Client: How can a small protein grip a surface that mixes exposed aromatic and aliphatic side chains with acidic ones, covering the greasy parts without stranding a charge? My target is [ribosomal protein bS18]-alanine N-acetyltransferase.

Target: MTLADLPAVMVIEHESFTLPWSEEAFRNELTHNHFARYQIMEYRGETIGYAGMWTILDEAHVTNIAVRTAYRGRHLGEKLLRRMMDWAIELGMVRMTLEVRVSNIVARTLYEKMGFTPAGVRKGYYSDNHEDAIIMWCELPRSQSETGEGSEGSW

Starting minibinder, 67 residues: MNMSEFMGLNPNLRIKWAKGVVDHYKERLEKYEASMDPGAREEIKKLKEMIEIFEQLIKLQEELANQ

Consultant: That takes matching both shape and polarity. Every structure and outcome here is computed, and none is measured.

Client: Binder G8 grazes target F17, while binder K16 packs on target Y125 and hydrogen-bonds to the G124 and Y125 backbone. Does G8M+K16H give better predicted affinity than the starting design?

Consultant: No, about equal. M8 lies against target F17, I65 and A66, and H16 keeps the Y125 contacts but loses G124. The extra packing brings no net benefit, so the start remains the working design.

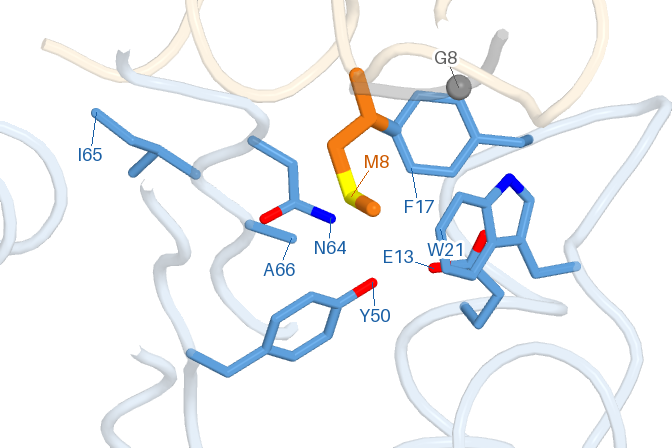
G8M near target F17, I65 and A66, with the old side chain gray, the new one orange and target residues blue. These views use one predicted model apiece and draw its polar contacts as dashes; the text follows the consensus of the predictions, so the two can differ.

Client: Binder S4 has no stable target contact. Can S4Y be regarded as beneficial?

Consultant: No, it is predicted to be inconsequential. The ring reaches target I65 and G77, but packing from this loop seems to add little.

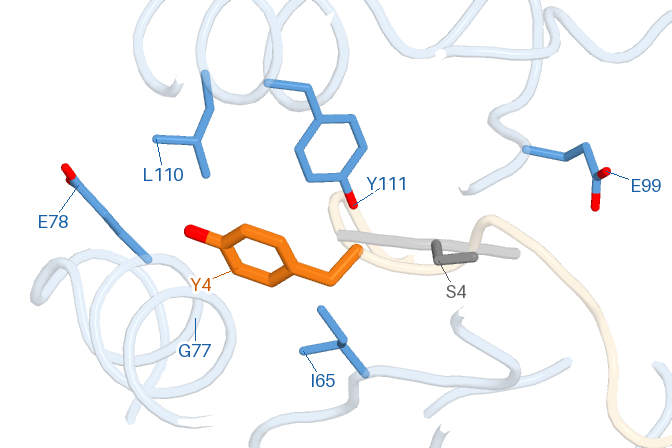
S4Y near target I65 and G77.

Client: Binder L9 makes a backbone hydrogen bond to target W21, and binder E49 rests on target L57. What's the verdict on L9I+E49L?

Consultant: Neutral, with modelled binding unchanged. I9 packs on target T63 instead, and binder F6 picks up target F17. L49 still rests on target L57, suggesting that this contact needs no charge.

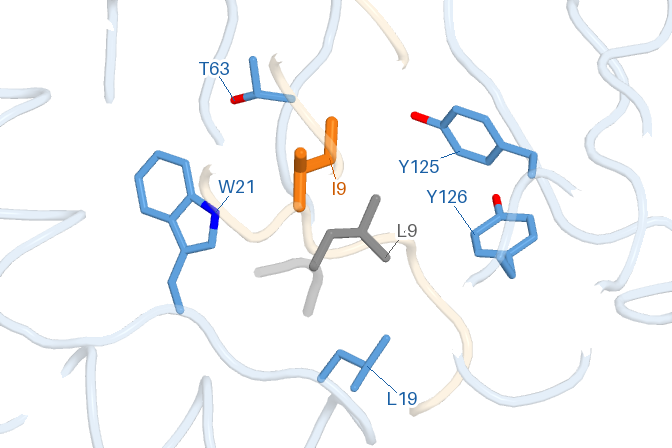
L9I near target W21 and T63.

Client: Binder M7 packs against target N64 and I65. Would M7S be an affinity-maturing change?

Consultant: No, predicted affinity stays flat. Serine only brushes target I65, and binder E49 leaves target L57. Methionine apparently contributes little in this design.

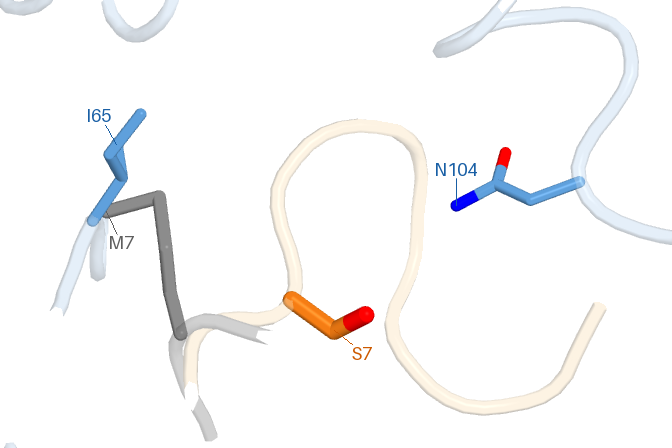
M7S near target I65 and N104, with the old binder laid onto the new pose.

Client: Binder V21 skims target H61 and R122, and binder F54 sits on target W54, I56 and H61. How does V21Y+F54V change binding?

Consultant: It erodes predicted binding, and no reliable pose emerges. Valine may leave the hydrophobic patch underfilled, or tyrosine may crowd its neighbours. The two effects can't be separated.

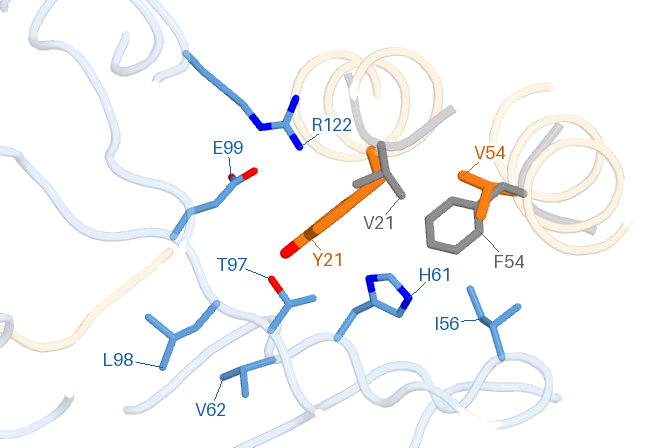
V21Y+F54V near target I56, H61 and R122.

Client: Binder E5 forms a salt bridge with target R101. With E5G+F54R, which also replaces that phenylalanine, does the binder become less sticky?

Consultant: Yes, less sticky in the prediction, with no dependable pose. Burying arginine against target W54 and I56 is plausibly costly, though glycine could also loosen the binder's loop.

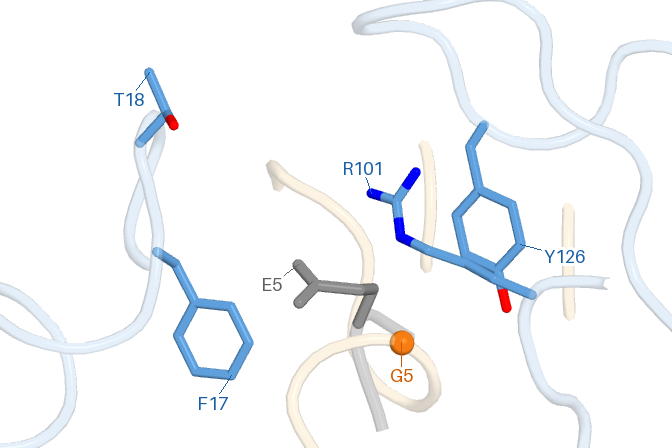
E5G near target R101 and Y126.

Client: Does E5D alone, shortening that bridging side chain, give better predicted affinity than the working design?

Consultant: No, about equal. D5 has no lasting target contact, so the bridge to target R101 looks dispensable.

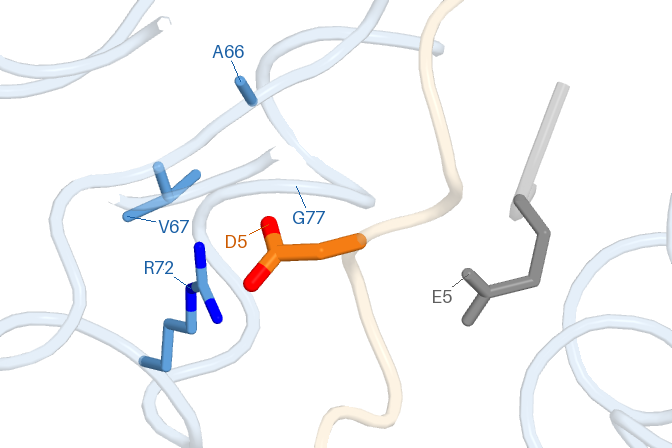
E5D near target V67 and R72, with the old binder laid onto the new pose.

Client: Binder M1 leans on target V106. Can M1T be regarded as beneficial?

Consultant: No, the predicted effect is negligible. T1 just skirts target R72 and N104, and binder K16 loses its bond to target G124. This chain end is probably no anchor.

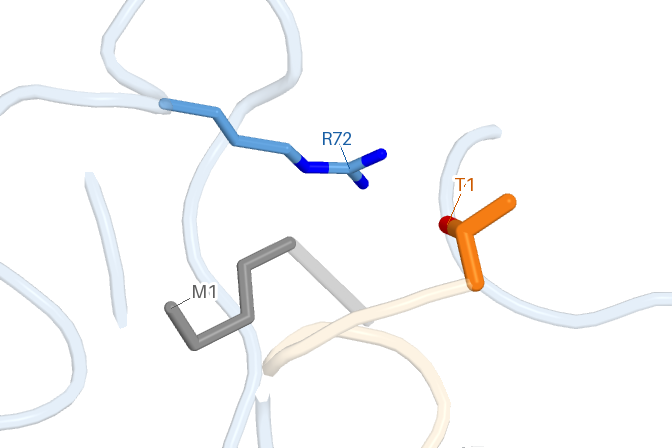
M1T near target R72, with the old binder laid onto the new pose.

Client: Binder R14 lies on target W21 and W54, and binder E49 on target L57. What's the verdict on R14F+E49N?

Consultant: Unfavourable, with weaker predicted binding and no trustworthy pose. Arginine can lie against tryptophan while keeping a polar tip, which phenylalanine lacks. That may matter, but N49 could share the blame.

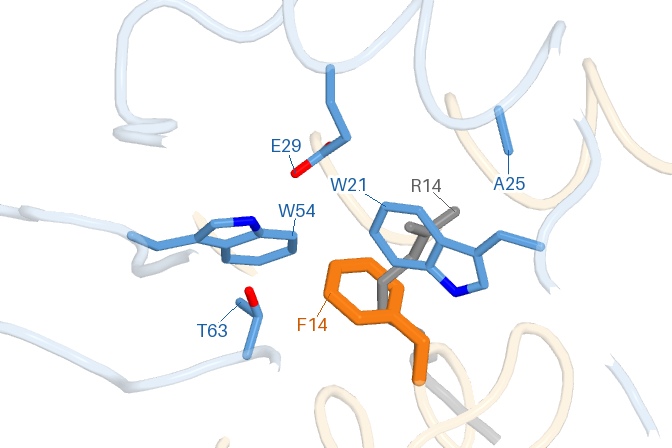
R14F near target W21, E29 and W54.

Client: Binder L13 packs on target Y125, and binder Y25 hydrogen-bonds to target E59 and H61. Would L13E+Y25K mature affinity?

Consultant: Yes, it matures predicted affinity and becomes the working design. Binder E13 hydrogen-bonds to the side chain and backbone of target S127, and K25 forms a salt bridge with target E59, though binder M50 leaves target I56. Both mutations find complementary polar partners, so either could be responsible.

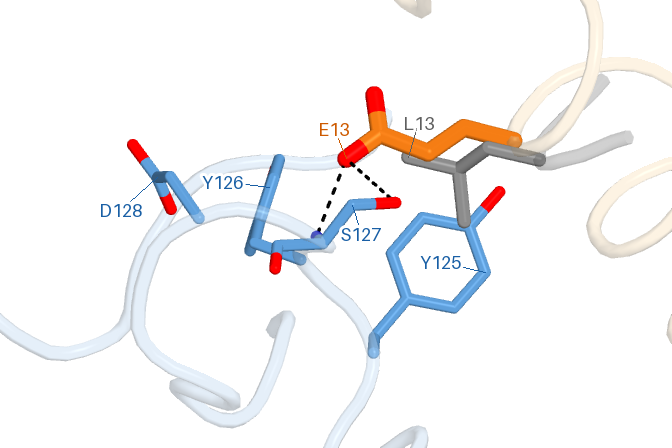
L13E near target Y125, Y126 and S127.

Client: Binder F6 lightly touches target S16, I65, A66 and R72. Binder K46 packs and pairs with target D58, close to the like-charged R95. How does F6Y+K46Y change binding?

Consultant: It leaves modelled binding as is. Y6 only grazes target I65. Y46 packs on target L57 and D58 and hydrogen-bonds to D58 and E59, perhaps making up for the lost salt bridge.

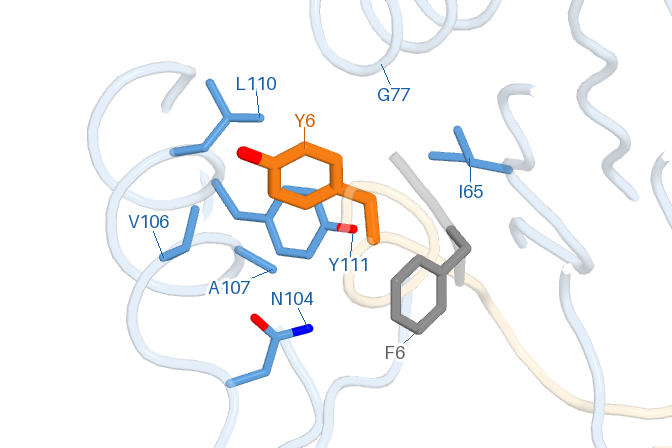
F6Y near target I65, L110 and Y111.

Client: Binder N2 and A18 have only glancing contact with target R72 and W54, respectively. Does N2W+A18F make the binder less sticky?

Consultant: No, it is predicted to be equally sticky. W2 packs on target R72, and F18 on target W54 and H61. Binder W17 loses those last two contacts, so the rings may just be trading places.

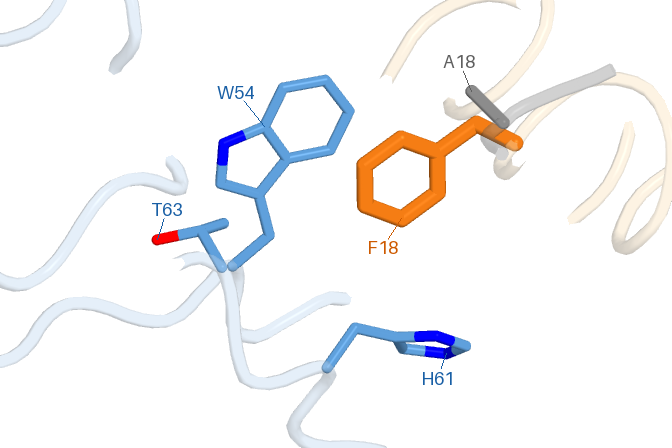
A18F near target W54, H61 and T63.

Client: Binder W17 packs on target W54, H61, E99 and Y125, and hydrogen-bonds to E99. Does W17M give better affinity than the working design?

Consultant: Yes, far better predicted affinity, and it is carried forward. M17 keeps only target W54 and Y125, but binder L9 gains a backbone hydrogen bond with target T63, binder V21 reaches target H61, and binder L57 meets target I56. A slimmer, flexible side chain probably lets the surrounding interface settle.

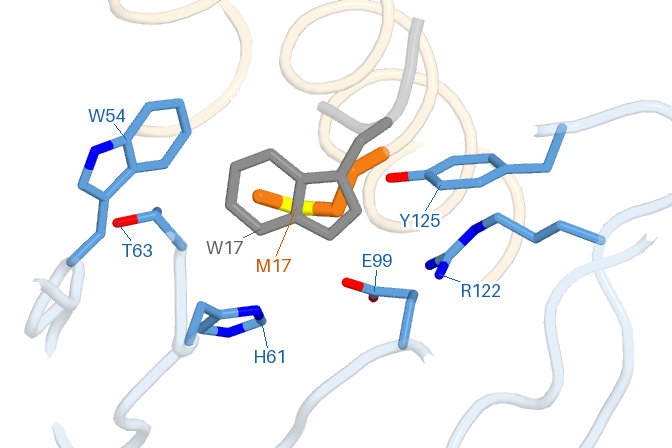
W17M near target W54, H61, E99 and Y125.

Client: Binder E13 packs on target Y126 and S127 and hydrogen-bonds to Y125 and S127. Can E13D be regarded as beneficial?

Consultant: No, it is predicted to be detrimental. The hydrogen bonds survive, but the packing goes, as does binder L60's contact with target H32. Glutamate's extra methylene seems to improve the fit.

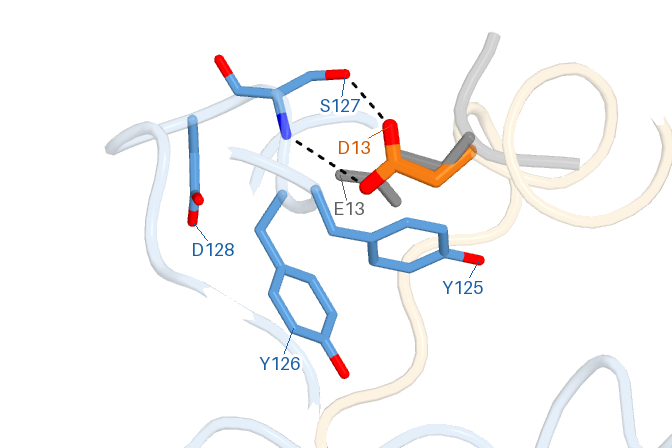
E13D near target Y125, Y126 and S127.

Client: Binder I53 nestles against target F35, I56 and L57. What's the verdict on I53Y?

Consultant: Strongly unfavourable, with much weaker predicted binding and no credible pose. This hydrophobic spot likely has no room for a long ring with a polar tip.

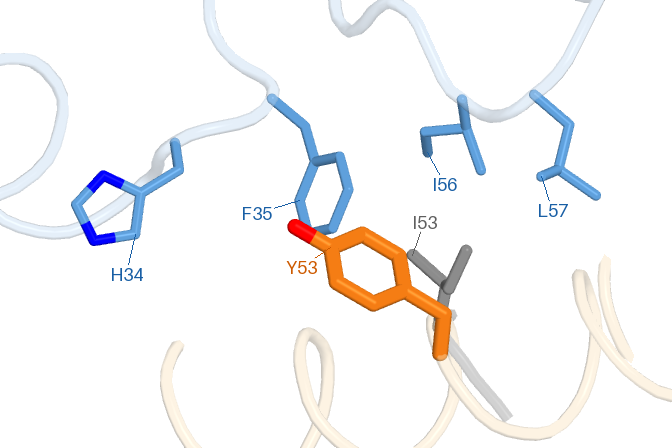
I53Y near target F35, I56 and L57, with the variant laid onto the earlier pose.

Client: Binder M7 now packs on target V62, I65 and L98, and pairs backbones with I65. Would M7F mature affinity?

Consultant: Yes, predicted affinity improves, and it joins the working design. F7 keeps the backbone pairing and packs on target V62, T63, N64 and E99. Binder N10 and Q67 also reach target S127 and E24, respectively. Since serine does as well as methionine in the earlier step, the rigid ring may fill space that neither uses well.

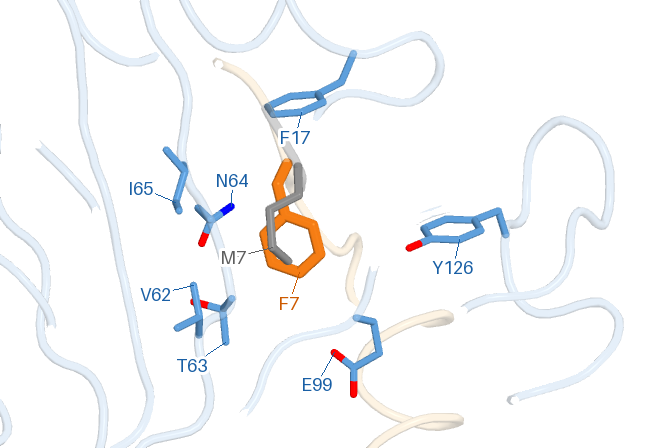
M7F near target V62, T63, N64 and I65.

Client: Binder G8 skims target F17, T63 and N64, and binder L60 rests on target H32 and N33. How does G8S+L60F change binding?

Consultant: It boosts predicted binding, so both mutations stay. S8 hydrogen-bonds to target E13 and N64 and packs on F17, while F60 extends its packing to target E29. Binder E5 also shifts from target V67 and R72 to L110 and Y111. A small hydroxyl and a broader ring each look suitable, but neither can be credited alone.

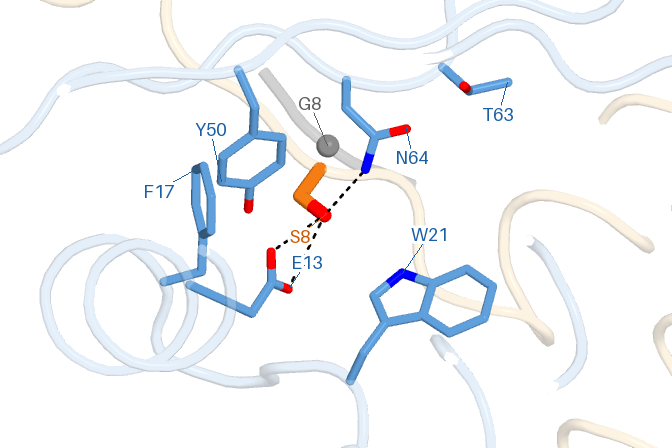
G8S near target E13, F17 and N64.

Client: Binder K46 still pairs with target D58, near R95. With K46F, does the binder become less sticky?

Consultant: Yes, far less sticky by prediction, and no convincing pose remains. Tyrosine is tolerated here in an earlier design, alongside F6Y, so charge itself may be unnecessary. Phenylalanine, however, offers target D58 and E59 neither a charge nor a hydrogen bond.

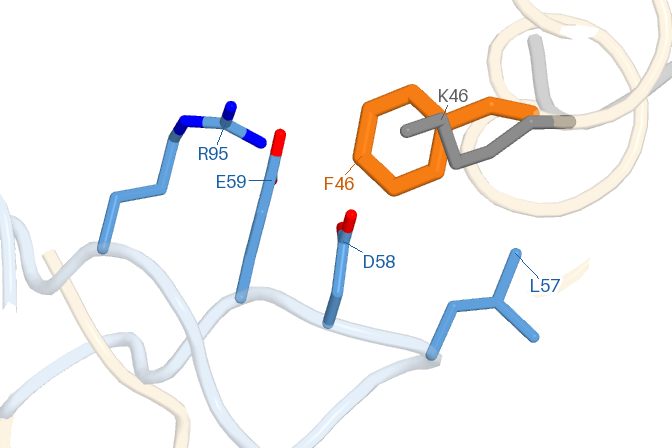
K46F near target D58, E59 and R95, with the variant laid onto the earlier pose.

Client: Which design comes out best?

Consultant: The one carrying M7F+G8S+L13E+W17M+Y25K+L60F, with a confidently modelled interface and far better predicted binding than the start.

Final design: MNMSEFFSLNPNERIKMAKGVVDHKKERLEKYEASMDPGAREEIKKLKEMIEIFEQLIKFQEELANQ

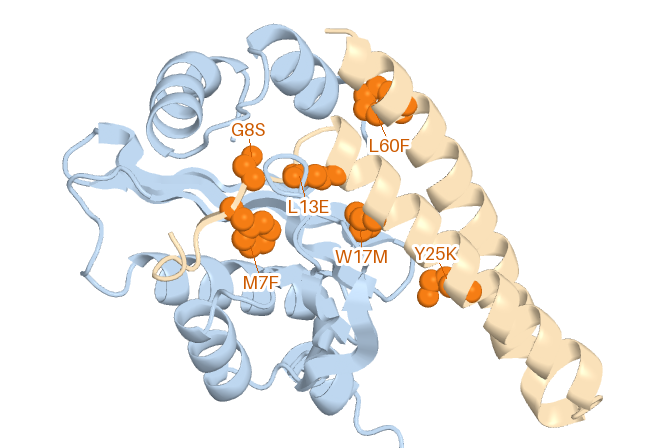
The final complex, with the target pale blue, the binder pale orange and side chains that differ from the start as orange spheres.

Client: So what does this target want from a binder?

Consultant: The predictions favor a snug hydrophobic centre, with binder I53, F54 and L57 covering target F35, W54 and I56, and flexible M17 between target W54 and Y125. Binder F60 extends that cover to target H32. The binder's short strand pairs with the target backbone at T63 and I65, with a ring at position 7 and a small polar residue at 8.

Around these, they favor well-matched polar groups: binder glutamate 13 for target S127, lysine 25 for target E59, and a cation or hydrogen-bond donor at 46 for target D58. Binder R14 lies across the target's two tryptophans and, in the final model, pairs with target E29.

They disfavor tryptophan at binder position 17, aspartate at 13, tyrosine at 53 and phenylalanine at 46. Replacing R14 or F54 looks risky too, though that evidence comes only from paired mutations. Changes in the binder's first few residues make little predicted difference on the whole, and added contacts alone are a poor guide.